An arginine, the first of two in a row, lies just beyond a pair of histidines in a loop of the target, a bacterial DUF4332 domain-containing protein. This loop and the neighboring helices form the site for a 72-residue helical minibinder. All structures and binding outcomes here are computed, and none has been checked by experiment.

Target sequence: MPELVGFIEEAGLEKSNKFLAAVAQPKDRKALAEKWGVDARKLLELGNRADLARIKGIGAIYSDLLEFAGVDTVVELSKRNSDNLYDKIKEVAAEHHVRRLPRLEVVQDWVAQAKSLDRGIFY

Starting binder sequence: MTVEEEMDRARRELLAFVRRKRRKGYSPADITVLVALLMMAMEEEFIKRLPELLEEKRARMLEEVDEELARR

Mutations are always in the binder. Each mutant is compared with the parent, the best design up to that point.

The first mutant is D30R+A36Y. Binder D30 forms a salt bridge with target K15 and hydrogen bonds with S16, while binder A36 rests against target R49. Predicted binding deteriorates sharply. The mutant cannot be placed on the target with confidence, so its contacts are unknown. Charge repulsion from K15 and crowding by the tyrosine are both plausible, but their effects cannot be separated.

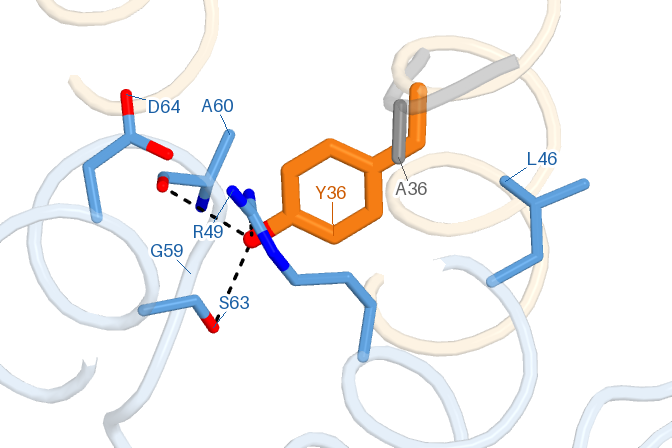
A36Y with target L46, R49, G59, A60, S63 and D64, showing the old side chain in gray, the new one in orange and target residues in blue. Here and below, any dashes link polar atoms that lie close in one sampled model; the discussion ignores those that don't recur across predictions.

D30Q+E56Q replaces the same aspartate along with binder E56, which lies against target H97. If this pair is introduced, binding is expected to weaken greatly. Again no reliable pose emerges. Both double mutants remove D30, which suggests that its interactions with target K15 and S16 matter, although neither tests it alone.

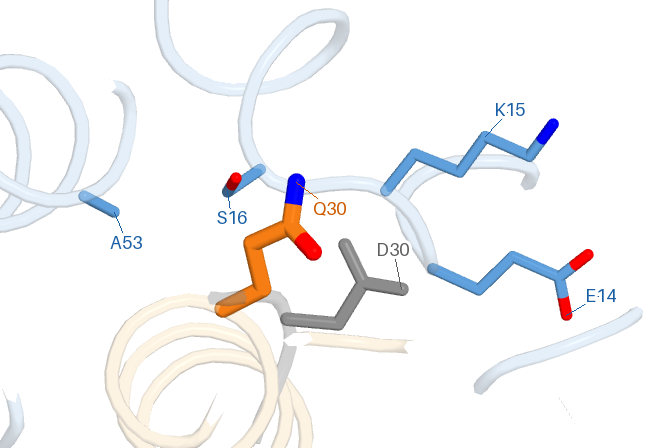
D30Q with target E14, K15, S16 and A53.

E45R reverses a charge in binder helix 2, at a position with no stable target contact. In terms of predicted binding, it is an improvement over the parent, and it is carried forward. The arginine also makes no lasting contact, though binder T32 now touches target A60. The contacts do not readily explain the gain.

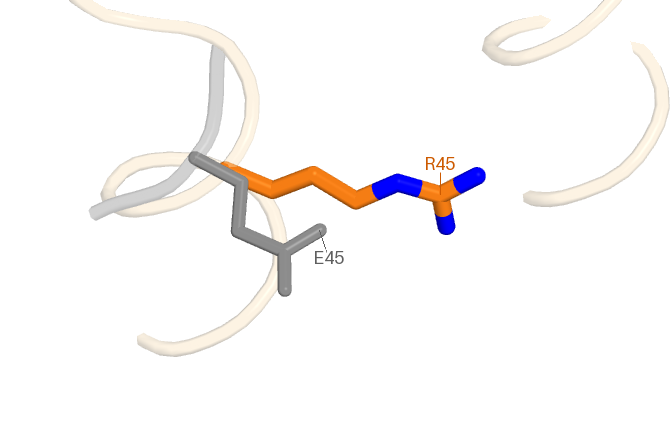
E45R, with no target residue near enough to be drawn.

K21H alters a helix 1 lysine that forms salt bridges with target E9 and E14. The mutation spares predicted affinity, and the parent stays. The histidine only grazes E9, and binder Y26 loses its hydrogen bond to target E14. These polar interactions appear to contribute little, perhaps because water competes for them.

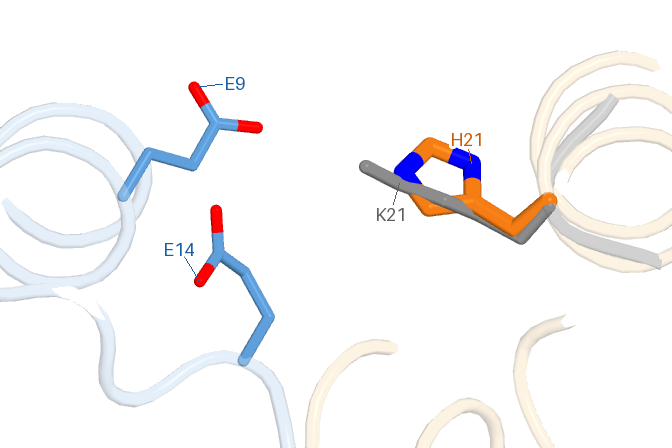
K21H with target E9 and E14.

T32N changes a helix 2 threonine that sits against target G59 and A60. Modelled binding remains comparable, and the mutation is not kept. The asparagine retains G59 but not A60, so either small polar side chain seems adequate here.

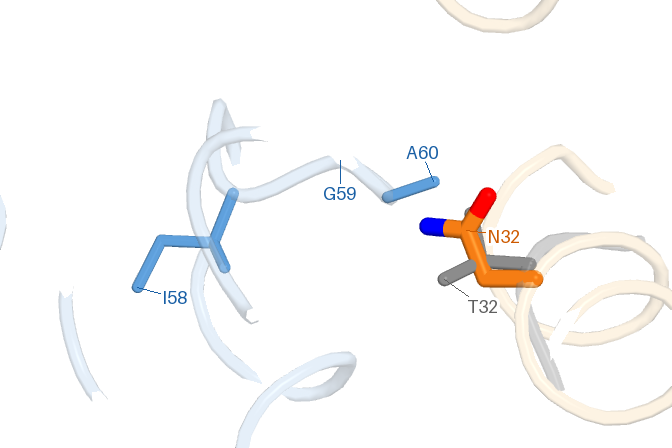
T32N with target I58, G59 and A60.

E63K targets a helix 3 glutamate that contacts target I61 and R100 and hydrogen bonds to the backbone of R99 and R100. With this substitution, binding is predicted to weaken, and the parent is retained. The lysine merely brushes I61. Binder R60 loses its hydrogen bond to the target H97 backbone, and binder T32 leaves G59, although binder F17 and L34 gain contacts with target V5 and I8. A positive charge probably suits this arginine-bearing loop poorly, and the disturbance seems to spread to neighboring contacts.

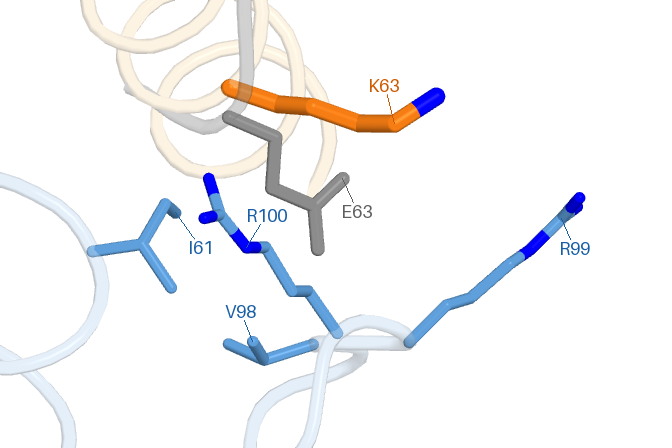
E63K with target I61, V98, R99 and R100.

A59K lengthens a helix 3 alanine that touches target V98. For predicted binding this is a step backward, and it is dropped. The lysine keeps V98, reaches target F68 and forms a salt bridge with D64, while binder E55 no longer lies against target H96. The added contacts evidently do not pay for the change, possibly because a long charged side chain is costly to fit into this space.

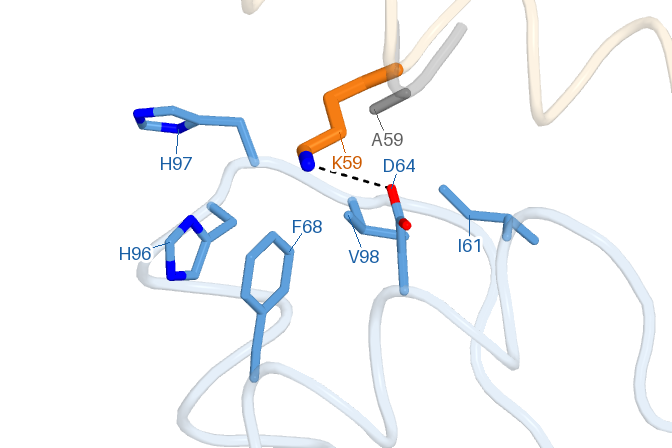
A59K with target I61, D64, F68, H96, H97 and V98.

E56D shortens the binder glutamate that lies against target H97. The mutation leaves computed affinity essentially intact and is not adopted. The aspartate makes only glancing contact with H97 and R99, and binder V33 loses target F19. The glutamate's contact with H97 therefore seems to be worth little.

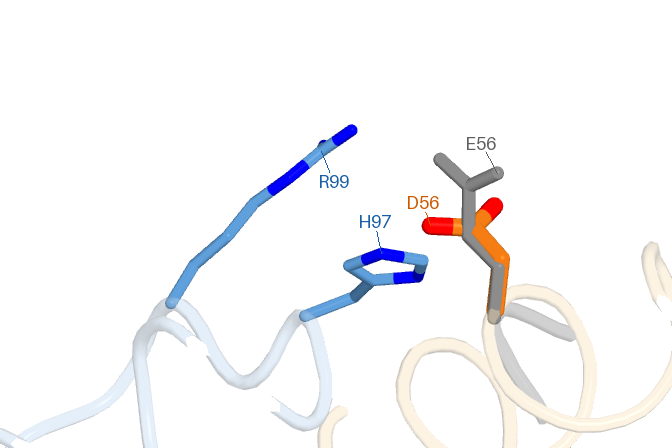
E56D with target H97 and R99.

L62R replaces a helix 3 leucine that packs against target A60 and I61. Predicted binding deteriorates, so the leucine stays. The arginine finds no stable partner, binder T32 loses target A60, and binder E55 loses both its hydrogen bond and its packing with target H96. This nonpolar patch probably needs a hydrophobic side chain, and losing one may loosen the surrounding interface.

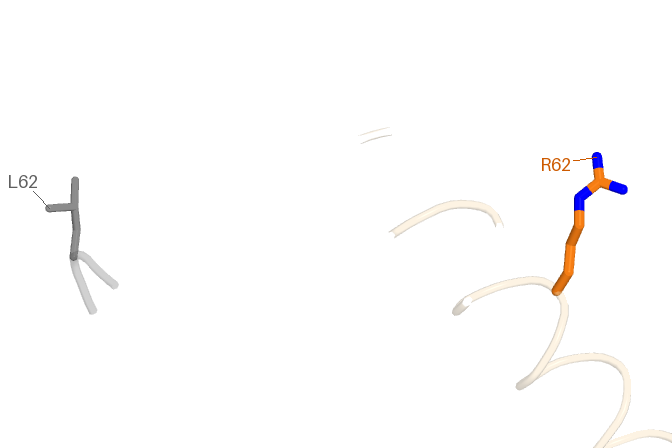
L62R, with the old binder overlaid on the new pose and no target residue within drawing range.

E56Y puts an aromatic ring in place of the binder glutamate beside target H97. If it is introduced, binding is expected to improve, and this mutant becomes the parent. The tyrosine hydrogen bonds to target R99, while binder E55 gives up its packing against H96. Since aspartate hardly reaches R99, the likely advantage is a longer, more rigid side chain that delivers a polar group to it.

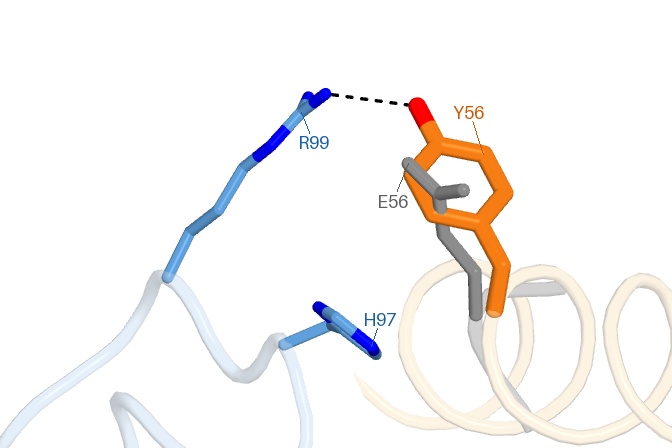
E56Y with target H97 and R99.

E55K reverses the charge of the adjacent binder glutamate, which hydrogen bonds to target H96 and touches H97. In modelled binding it is an advance on the parent, and it is retained. The lysine lies along both histidines without the hydrogen bond. Binder L62 gains target D64, and binder V33 loses F19. A positive charge may be more favorable near target E95, although no salt bridge appears.

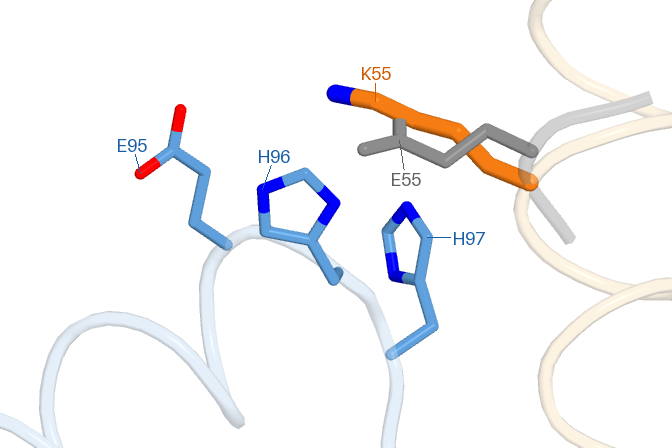
E55K with target E95, H96 and H97.

V33T adds polarity to a helix 2 valine that contacts target A50. The mutation preserves predicted affinity, and the parent is unchanged. The threonine holds the A50 contact, binder L34 gains target I8, and binder E63 loses its packing with R99. The similar branched shapes of valine and threonine probably account for the tolerance.

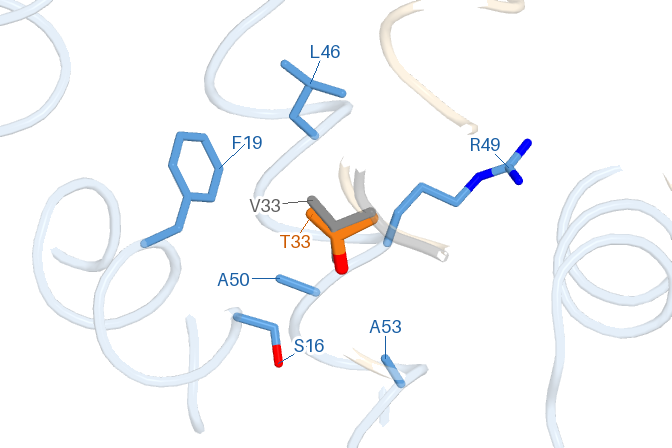
V33T with target S16, F19, L46, R49, A50 and A53.

L38M exchanges a helix 2 leucine that touches target V5. Computed binding stays comparable, and the mutation is set aside. The methionine has no persistent target contact, which suggests that this leucine's contribution is minor.

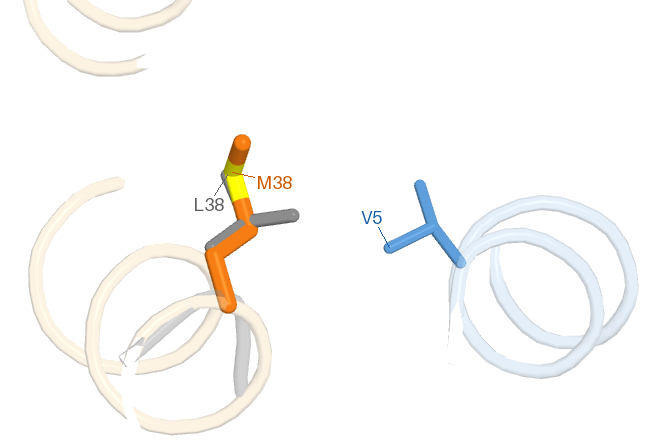
L38M with target V5.

E63V substitutes a short nonpolar residue for the binder glutamate, which now packs against target I61, R99 and R100 and bonds to the backbone of both arginines. With valine here, binding is predicted to weaken, and the glutamate is kept. The valine still touches I61 and R100, but the backbone hydrogen bonds disappear. Binder R60 loses target H97 and R99, while binder V33 regains F19. Nonpolar contact alone seems insufficient to hold helix 3 against the loop.

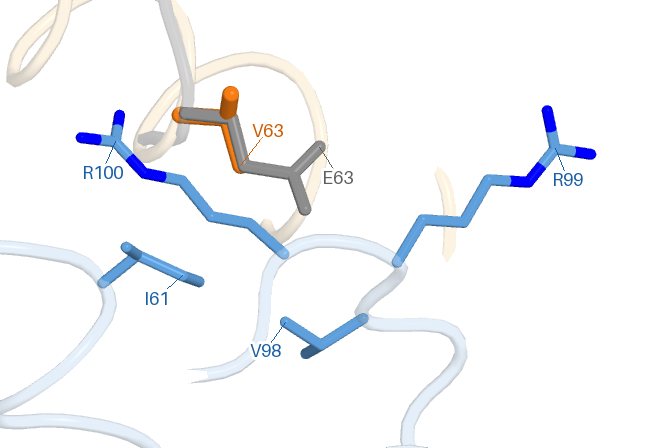
E63V with target I61, V98, R99 and R100.

L15M+L37A combines changes in helices 1 and 2. Binder L15 has no stable target contact, whereas binder L37 packs against target L4, V5 and L46. The pair boosts predicted affinity and is carried forward. The methionine stays clear of the target, and the alanine retains only L46. Binder K21 and Y26 also lose their salt bridge and hydrogen bond, respectively, to target E14. A smaller residue at position 37 might let the helix settle better, but the contacts do not account for the gain, and neither mutation can be credited alone.

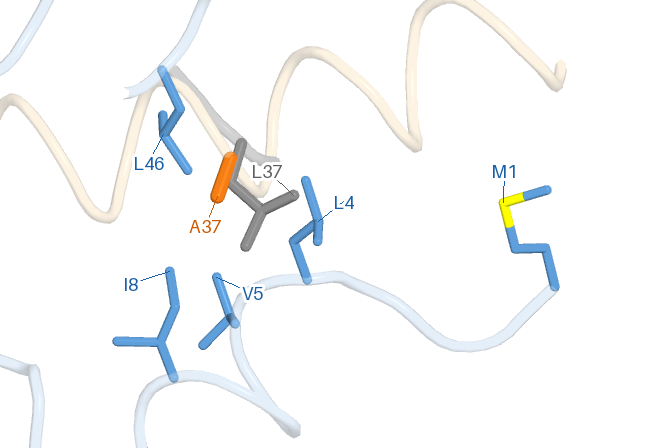
L37A with target M1, L4, V5, I8 and L46.

D66E extends a helix 3 aspartate that lies against target G59 and A60 and hydrogen bonds to the backbone of A60 and I61. Predicted binding deteriorates, and the mutation is discarded. The glutamate keeps the bond to A60 but loses the one to I61, instead brushing past I61 and R100 with nonspecific packing. Because the charge is unchanged, length is the likely cause: the shorter side chain appears better placed to engage this stretch of backbone.

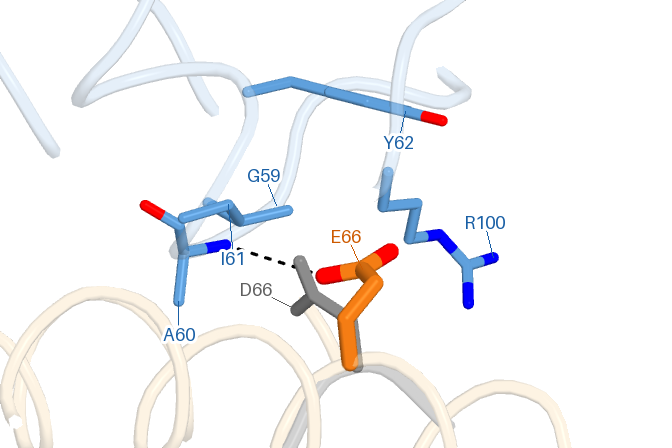
D66E with target G59, A60, I61, Y62 and R100.

E63Y places a tyrosine at the binder glutamate that engages target I61, R99 and R100. If it is introduced, binding is expected to weaken, so the parent stands. The tyrosine contacts V98 and R100 and keeps hydrogen bonds to the R99 and R100 backbone, but it leaves I61. Binder T32 and A59 lose target G59 and V98, and binder R60 again loses its bond to the H97 backbone. Lysine, valine and tyrosine all remove both the negative charge and that R60 bond, suggesting that the glutamate helps organize this positively charged region.

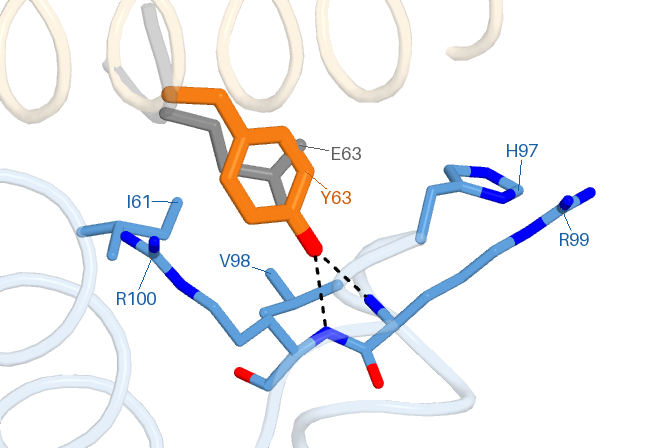
E63Y with target I61, H97, V98, R99 and R100.

Y26F removes the hydroxyl from a binder loop tyrosine that rests on target E14 and K15. In terms of predicted binding, it is neither a gain nor a loss, and it is not adopted. The phenylalanine keeps both contacts, and binder K21 recovers its salt bridge with target E14. The ring appears sufficient without the hydroxyl.

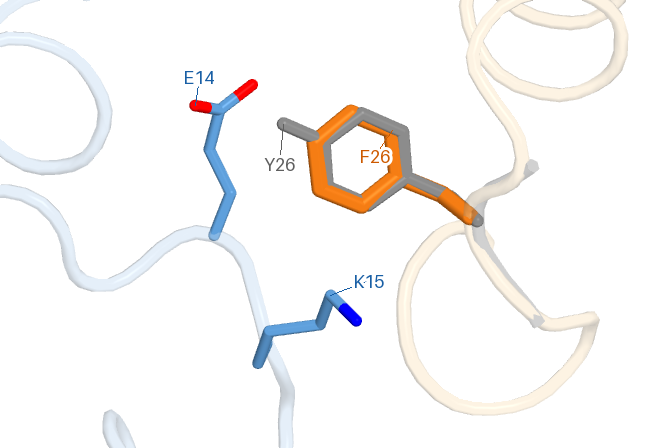
Y26F with target E14 and K15.

The best design carries L15M+L37A+E45R+E55K+E56Y. Its predicted binding is far better than that of the starting binder, and its interface is modelled with confidence.

Final binder sequence: MTVEEEMDRARRELMAFVRRKRRKGYSPADITVLVAALMMAMEERFIKRLPELLKYKRARMLEEVDEELARR

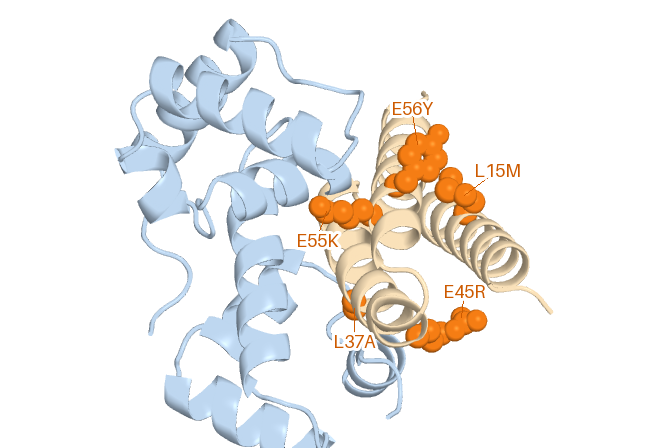
The final complex, with the target in pale blue, the binder in pale orange and side chains that differ from the start as orange spheres.

The predictions favor a binder whose helix 3 fits closely against target G59 to I61 and H96 to R100. They call for glutamate at binder position 63, aspartate at 66 to meet the A60 and I61 backbone, a hydrophobic leucine at 62 and a small alanine at 59. Tyrosine at 56, reaching target R99, and lysine at 55, beside the histidines, each improve on glutamate. In helix 2, aspartate at 30 is probably worth preserving for target K15 and S16, although it is only ever changed in combination. Arginine at 45 and the L15M+L37A pair are also favored, for reasons the contacts leave unclear.

Binder positions 21, 26, 32, 33 and 38 tolerate the modest substitutions tried. The predictions argue against long positive side chains at 59, 62 and 63, against valine or tyrosine at 63, against lengthening the acid at 66, and against both double mutations that remove D30. On this target, well-placed side chains along the backbone and the histidine–arginine loop appear to count for more than additional contacts or salt bridges.